Scientist: The binder covers a helical surface where acidic side chains border exposed hydrophobic ones, on an endonuclease domain-containing protein from Alphaproteobacteria.

The target sequence is: MAITDHKRRDQARRLRRSQTPAEARLWSGLRGRRLQNYKFARQCPIGPFTVDFLCRGARLIVEVDGATHSQDQEIAYDRRRTVYLKAQGFRIVRVMNDDVYRRFDDVMDMILLALEDKLPEA

The starting design, a 65-residue minibinder, is: QMSPAEKFKKLLRIAKRFKPGFSGKSKEEALEFLERYYKRLKKKDPKAAKEFEKEFKEVMKELQQ

The two are predicted to dock like this:
């Protein structure tokens, strides 16, 4: 399966995800600087990829992960994407759909810890 | 805002609930992350680090399983 089919599937998935309750739930906690005055934006392009939520000041990406990726092509694509984004200096926190619904406060705490721990050595 | 001890206590609670792999971290990455935090807590607040030592070791053991 060609990489361009992967990109088209990813684009269609992103359009559908703009309507998902999990992303809306998470956005409700991030929008308007609600998480300790950190500014997040949605659906941000970084190179050839688009990320769910981005805090530019902390260089932190937050993504809502729904289904297990079982196909080798999807796993390889996600690995390449992760390598690229980390090479650009971003950190990535992935949260599961179920955790957004069932453990929302813990998800928000985890994101906050990642935001404030971006400089563990400095 | 949060003190190093408060952050570490919260991190331990999250680590127990969201097992390695939950946030894209491998088991090894999660273990290294917790060890780094504990080392820094020992530096900044040795008294609190000693109080958390048993719970820290228990969480590390659970994550390795």
């Amino acid at each position: 399966m060609a990489i361009t089919d992967h990109k088209r599937r990813d684009q269609a998935r992103r359009l559908r995800r703009s309507q998902t309750p999990a992303e809306a739930r998470l956005w409700s906690g991030l929008r308007g600087r609600r998480l300790q005055n950190y500014k997040f934006a949605r659906q941000c392009p970084i190179g050839p990829f688009t990320v769910d939520f981005l805090c530019r000041g902390a260089r932190l990406i937050v993504e809502v992960d729904g289904a297990t990726h079982s196909q080798d092509q999807e796993i390889a694509y996600d690995r390449r994407r992760t390598v690229y984004l980390k090479a650009q200096g971003f950190r990535i926190v992935r949260v599961m759909n179920d955790d957004v619904y069932r453990r929302f406060d813990d998800v928000m705490d985890m994101i906050l810890l990642a935001l404030e721990d971006k400089l563990p050595e400095a | 805002q949060m003190s190093p001890a408060e952050k570490f206590k919260k991190l331990l609670r999250i680590a127990k609930r969201f097992k390695p792999g939950f946030s894209g971290k491998s088991k090894e990455e999660a273990l290294e992350f917790l060890e780094r935090y504990y080392k820094r807590l020992k530096k900044k607040d040795p008294k609190a680090a000693k109080e958390f030592e048993k719970e820290f070791k228990e969480v590390m053991k659970e994550l390795q399983q």

Colleague: Every structure and outcome here is a computed view of the interface, not a laboratory measurement. Each variant is compared with its parent, the best design up to that point.

Scientist: If K10V, in the binder's first helix, is the only edit, does binding stay the same?

Colleague: No, it is predicted to decrease. Binder K10 lies against target D109 and forms a salt bridge with it. Valine cannot pair with that acid, which may explain the loss, though the variant's placement is uncertain.

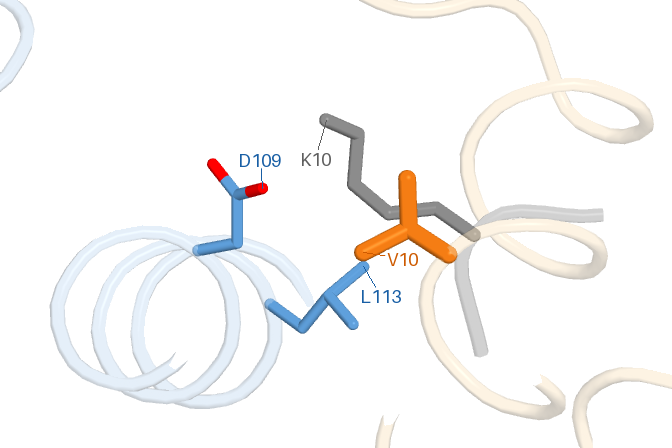
K10V beside target D109 and L113, with the old side chain gray, the new one orange and target residues blue. Dashes in these pictures mark polar contacts in a single prediction; a bond that most other predictions lack is treated as absent in the text.

Scientist: Is I14K/R17N/F33N, spanning the first two helices, likely to hurt the interaction?

Colleague: Yes, the prediction is worse, with no reliable docking. In the parent, I14 touches target D109 and M110, R17 pairs with target D106, and F33 meets target D117. Two hydrophobic side chains and a salt bridge go together, so no single edit takes the blame.

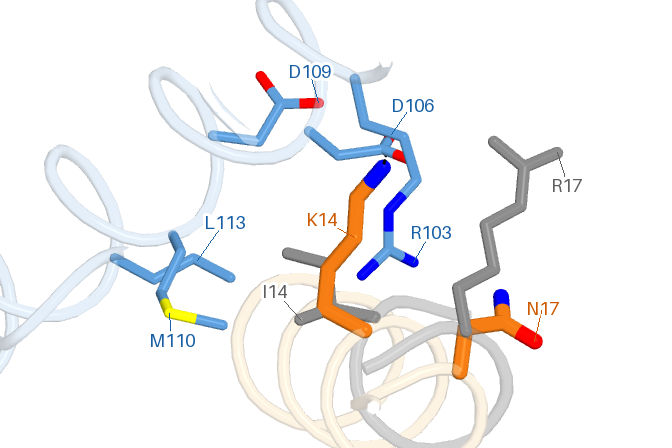
I14K and R17N near target D106, D109 and M110.

Scientist: How does M2I change engagement with the target?

Colleague: Predicted engagement is about the same. Binder M2, in the N-terminal loop, only grazes target L112, so there is probably little to lose. The isoleucine variant cannot be placed with confidence.

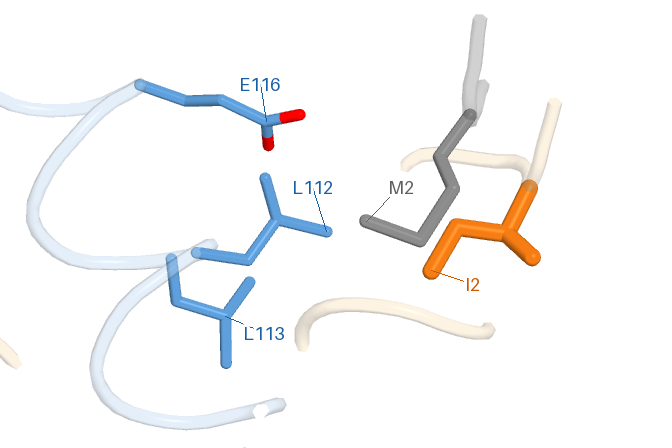
M2I near target L112, L113 and E116.

Scientist: With M2F instead, does binding stay the same?

Colleague: Yes, roughly, as modelled. Phenylalanine also just brushes target L112. Binder R40 gains a salt bridge to target D117, without evident benefit.

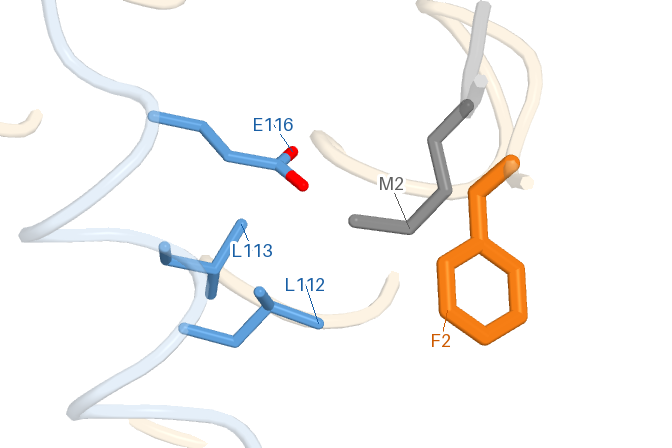
M2F near target L112, L113 and E116.

Scientist: Is Q1K likely to hurt?

Colleague: No, the interaction is expected to stay much the same. Binder Q1 hardly reaches target Q36, and lysine finds no lasting partner, suggesting that this tip contributes little.

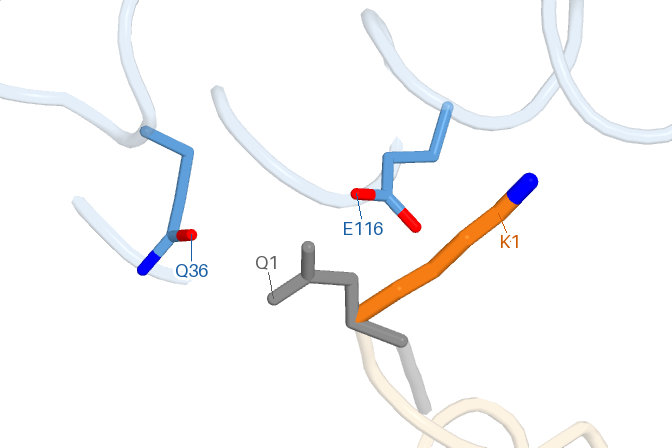
Q1K with target Q36 and E116.

Scientist: What does R13H, in the first helix, do to engagement?

Colleague: It leaves computed engagement about level. Binder R13 bridges to target D106 and D109, whereas histidine only skims the former. The binder shifts, its K10 stops packing against target D109, and its R40 pairs with target D117, perhaps compensating.

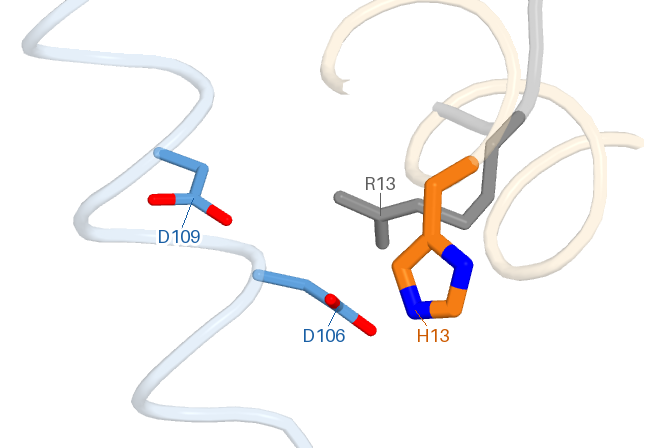
R13H beside target D106 and D109.

Scientist: If I14M/R17K/R40Y is the only difference, does binding hold steady?

Colleague: Yes, approximately, in the prediction. In the first helix, methionine keeps target M110 and trades target D109 for D106 and L113, while lysine preserves the salt bridge to target D106. In the second, tyrosine rests on target P120 instead of pairing with target E121. The starting design remains the parent.

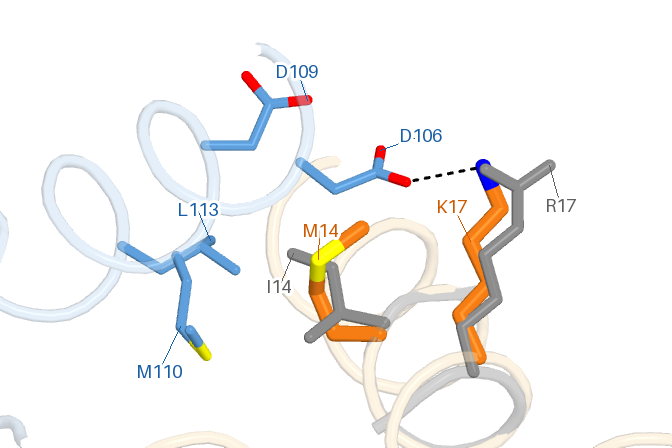
I14M and R17K against target D106, D109, M110 and L113.

Scientist: Is G21S, at the end of the first helix, likely to hurt?

Colleague: No, it is predicted to help, and this variant becomes the parent. Glycine has no stable contact, but serine touches target M96 and hydrogen-bonds to target D99 and R103. The binder shifts, bringing its F18 against target V107 and pairing its E29 and E32 with target R94 and K86, respectively. The gain may reflect that repositioning, or a backbone steadied by replacing flexible glycine.

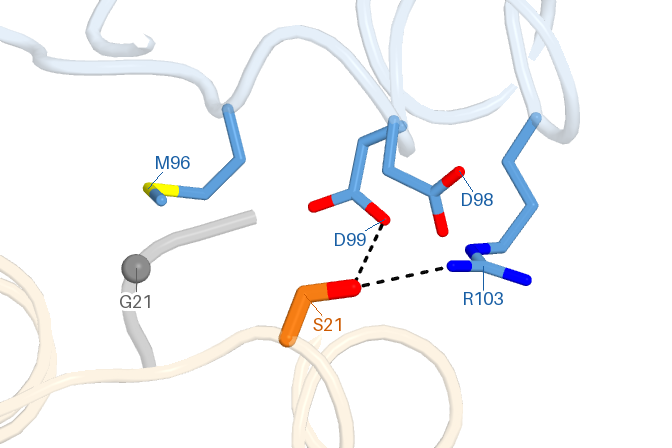
G21S near target M96, D99 and R103, with the old binder overlaid on the new pose.

Scientist: How does S23N, in the loop between the helices, change engagement?

Colleague: It weakens modelled engagement. Serine grazes target M96, whereas asparagine sits against target A114 in a shifted complex. Binder R13 gains salt bridges, but binder K7 loses target L113, binder F18 loses target R103 and V107, and binder R17 approaches the like-charged target R103. Lost packing and repulsion plausibly outweigh the gains.

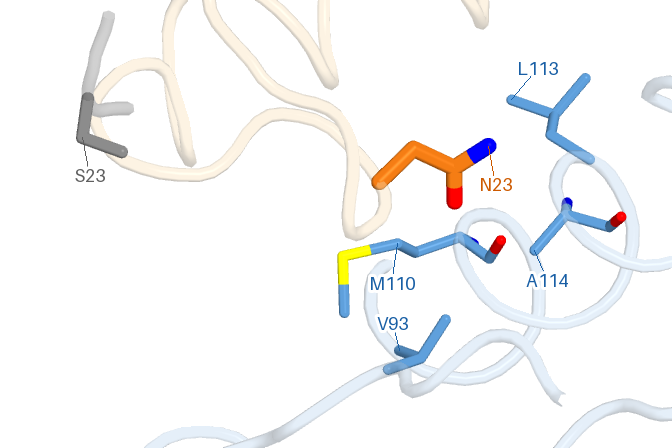
S23N near target M110, L113 and A114, with the old binder overlaid on the new pose.

Scientist: With only F18K, in the first helix, does binding stay the same?

Colleague: No, predicted binding falls sharply, and no dependable arrangement emerges. Binder F18 nestles among target D99, R103, D106, V107 and M110. Despite the nearby acids, this spot seems to need nonpolar packing, and burying a charge is costly.

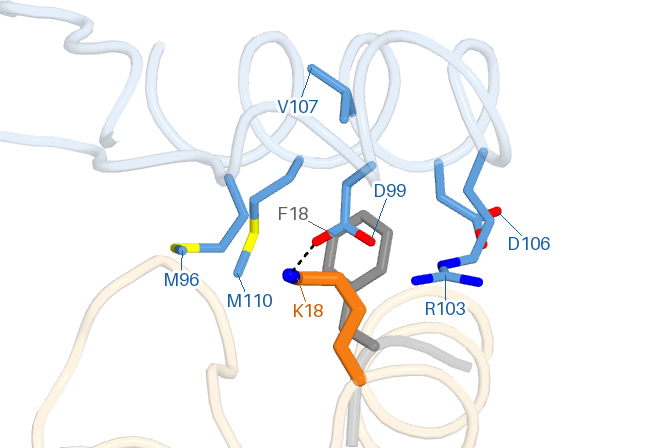
F18K among target D99, R103, D106, V107 and M110.

Scientist: Is K10V/F18H/R36Y likely to harm the interaction?

Colleague: Yes, severely, according to the prediction, and the binder's position becomes unclear. The edits remove salt bridges from binder K10 to target D109 and from binder R36, in the second helix, to target D117. They also make position 18 more polar. Their shares cannot be separated, although K10V is unfavorable alone in the starting design.

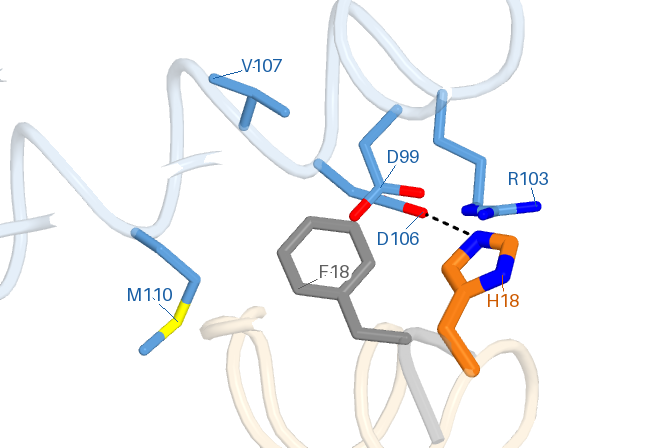
F18H among target D99, R103, D106, V107 and M110.

Scientist: How does F22M/S26A/E29D, in the loop and second helix, affect engagement?

Colleague: It greatly strengthens predicted engagement, and all three edits carry forward. Methionine brushes target M96, where phenylalanine has no steady partner, and alanine adds a faint touch on target R94. Aspartate keeps glutamate's salt bridge to that arginine and adds a hydrogen bond to its backbone. Binder S23 now packs against target M96 and hydrogen-bonds to target D65, while binder S21 loses its bond to target R103. The segment may fit the target's strands better, but no edit is isolated.

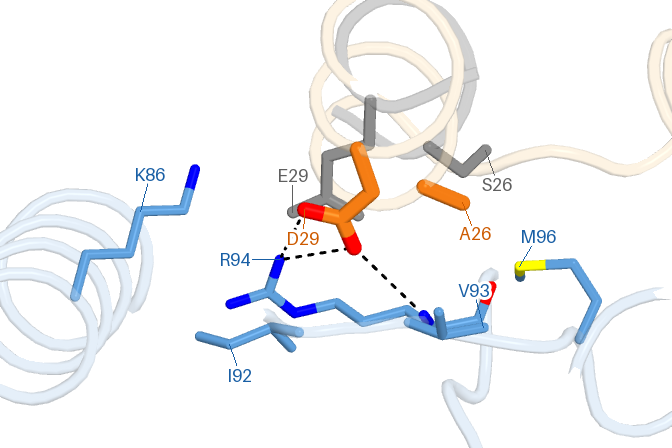
E29D and S26A near target I92, V93, R94 and M96.

Scientist: If F33L, in the second helix, is the sole edit, is binding unchanged?

Colleague: No, it is expected to increase, making this the parent. Leucine retains target M110, A114 and D117 but gives up target L113. Binder Y37 now packs against that residue and hydrogen-bonds to its backbone. Binder D29 also reaches target V93, though binder S21 leaves target M96. A smaller hydrophobic side chain may let the helix settle closer.

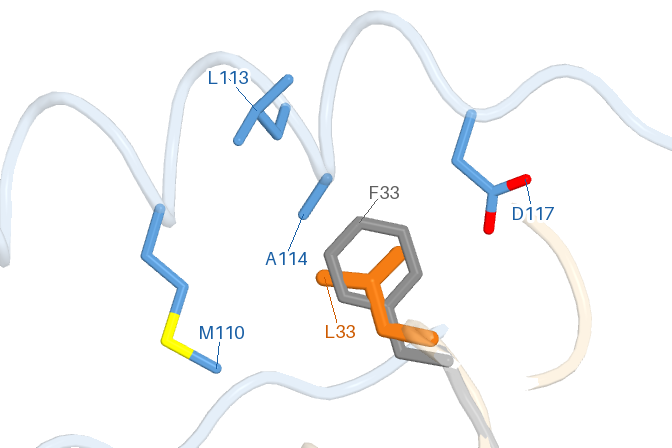
F33L beside target M110, L113, A114 and D117.

Scientist: Is L11F/S21Y/D29E likely to hurt?

Colleague: Yes, the computed interaction is far worse. In the first helix, phenylalanine adds target M110 to leucine's contact with target L113, and tyrosine swaps serine's hydrogen bond to target D99 for packing against target R103. Glutamate keeps both bonds to target R94. Elsewhere, binder K10, K25 and L33 lose target L113, D65 and M110, respectively. All three replacements are larger, so crowding is plausible, with no clear culprit.

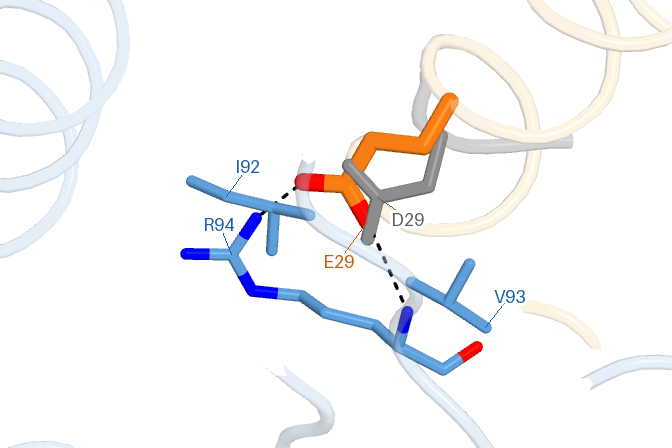
D29E beside target I92, V93 and R94.

Scientist: How does F18L change engagement?

Colleague: Modelled engagement hardly changes, so the parent stays. Leucine keeps phenylalanine's partners except target V107, while binder L33 loses target M110. Hydrophobic character appears to matter more here than an aromatic ring.

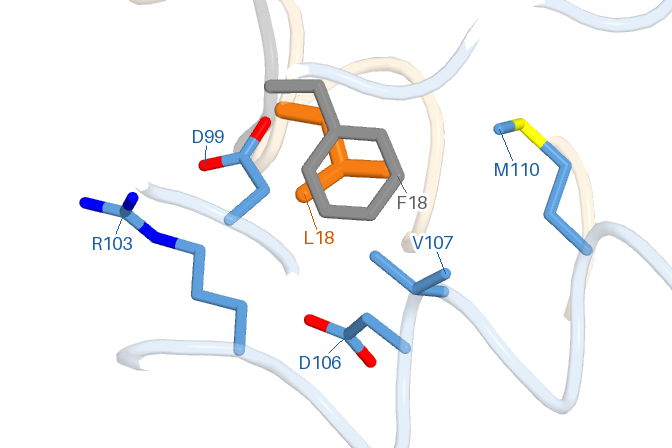
F18L among target D99, R103, D106, V107 and M110.

Scientist: With D29V alone, does binding stay the same?

Colleague: No, it is predicted to drop. Valine lies along target I92, V93 and R94, but loses aspartate's salt bridge and backbone hydrogen bond to the arginine. Binder K25 also ends up near that positive charge. Packing apparently cannot replace an acid here.

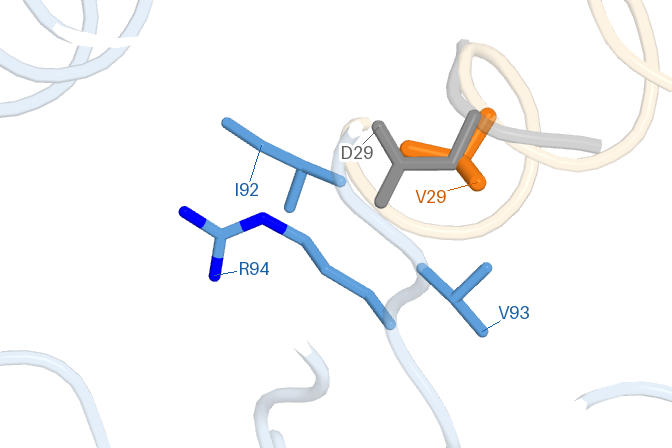
D29V beside target I92, V93 and R94.

Scientist: Is S21A likely to hurt?

Colleague: No, the predicted interaction is about the same, and the parent is kept. Alanine loses the hydrogen bond to target D99 and only skims target T68 and M96. That bond therefore seems dispensable in this parent, and small size may matter more.

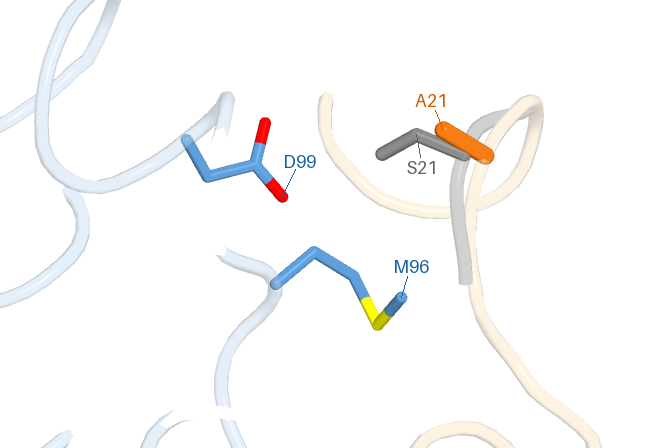
S21A near target M96 and D99.

Scientist: Which design is best overall?

Colleague: The one carrying G21S/F22M/S26A/E29D/F33L, which is predicted to bind far better than the start, with a confidently modelled interface.

Its sequence is: QMSPAEKFKKLLRIAKRFKPSMSGKAKEDALELLERYYKRLKKKDPKAAKEFEKEFKEVMKELQQ

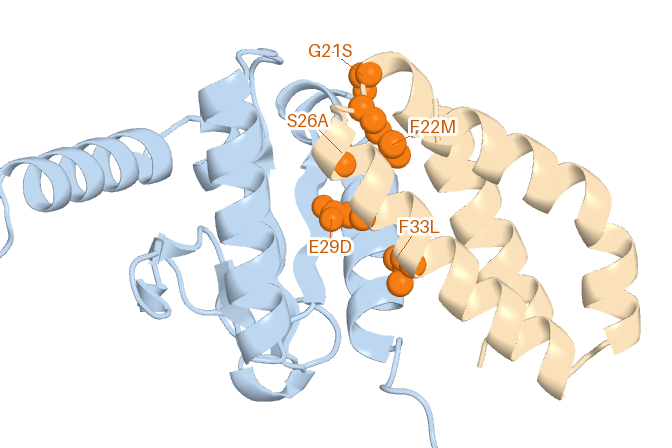
The final complex, with the target pale blue, the binder pale orange and side chains that differ from the start as orange spheres.

Scientist: What does this target want from a binder?

Colleague: The predictions favor hydrophobic side chains at binder positions 11, 14, 18 and 33, covering the patch around target M110 and L113. Phenylalanine or leucine serves at 18, and leucine beats phenylalanine at 33, with binder Y37 reaching the target's backbone nearby.

Around that patch, they favor complementary charges: binder K10 against target D109, arginine or lysine at 17 against target D106, and an acid at 29, aspartate in the best design, against target R94. Position 21 suits serine or alanine, while edits at 1 and 2 make little difference.

They argue against lysine at 18, valine at 10 or 29, asparagine at 23, and enlarging 11, 21 and 29 together.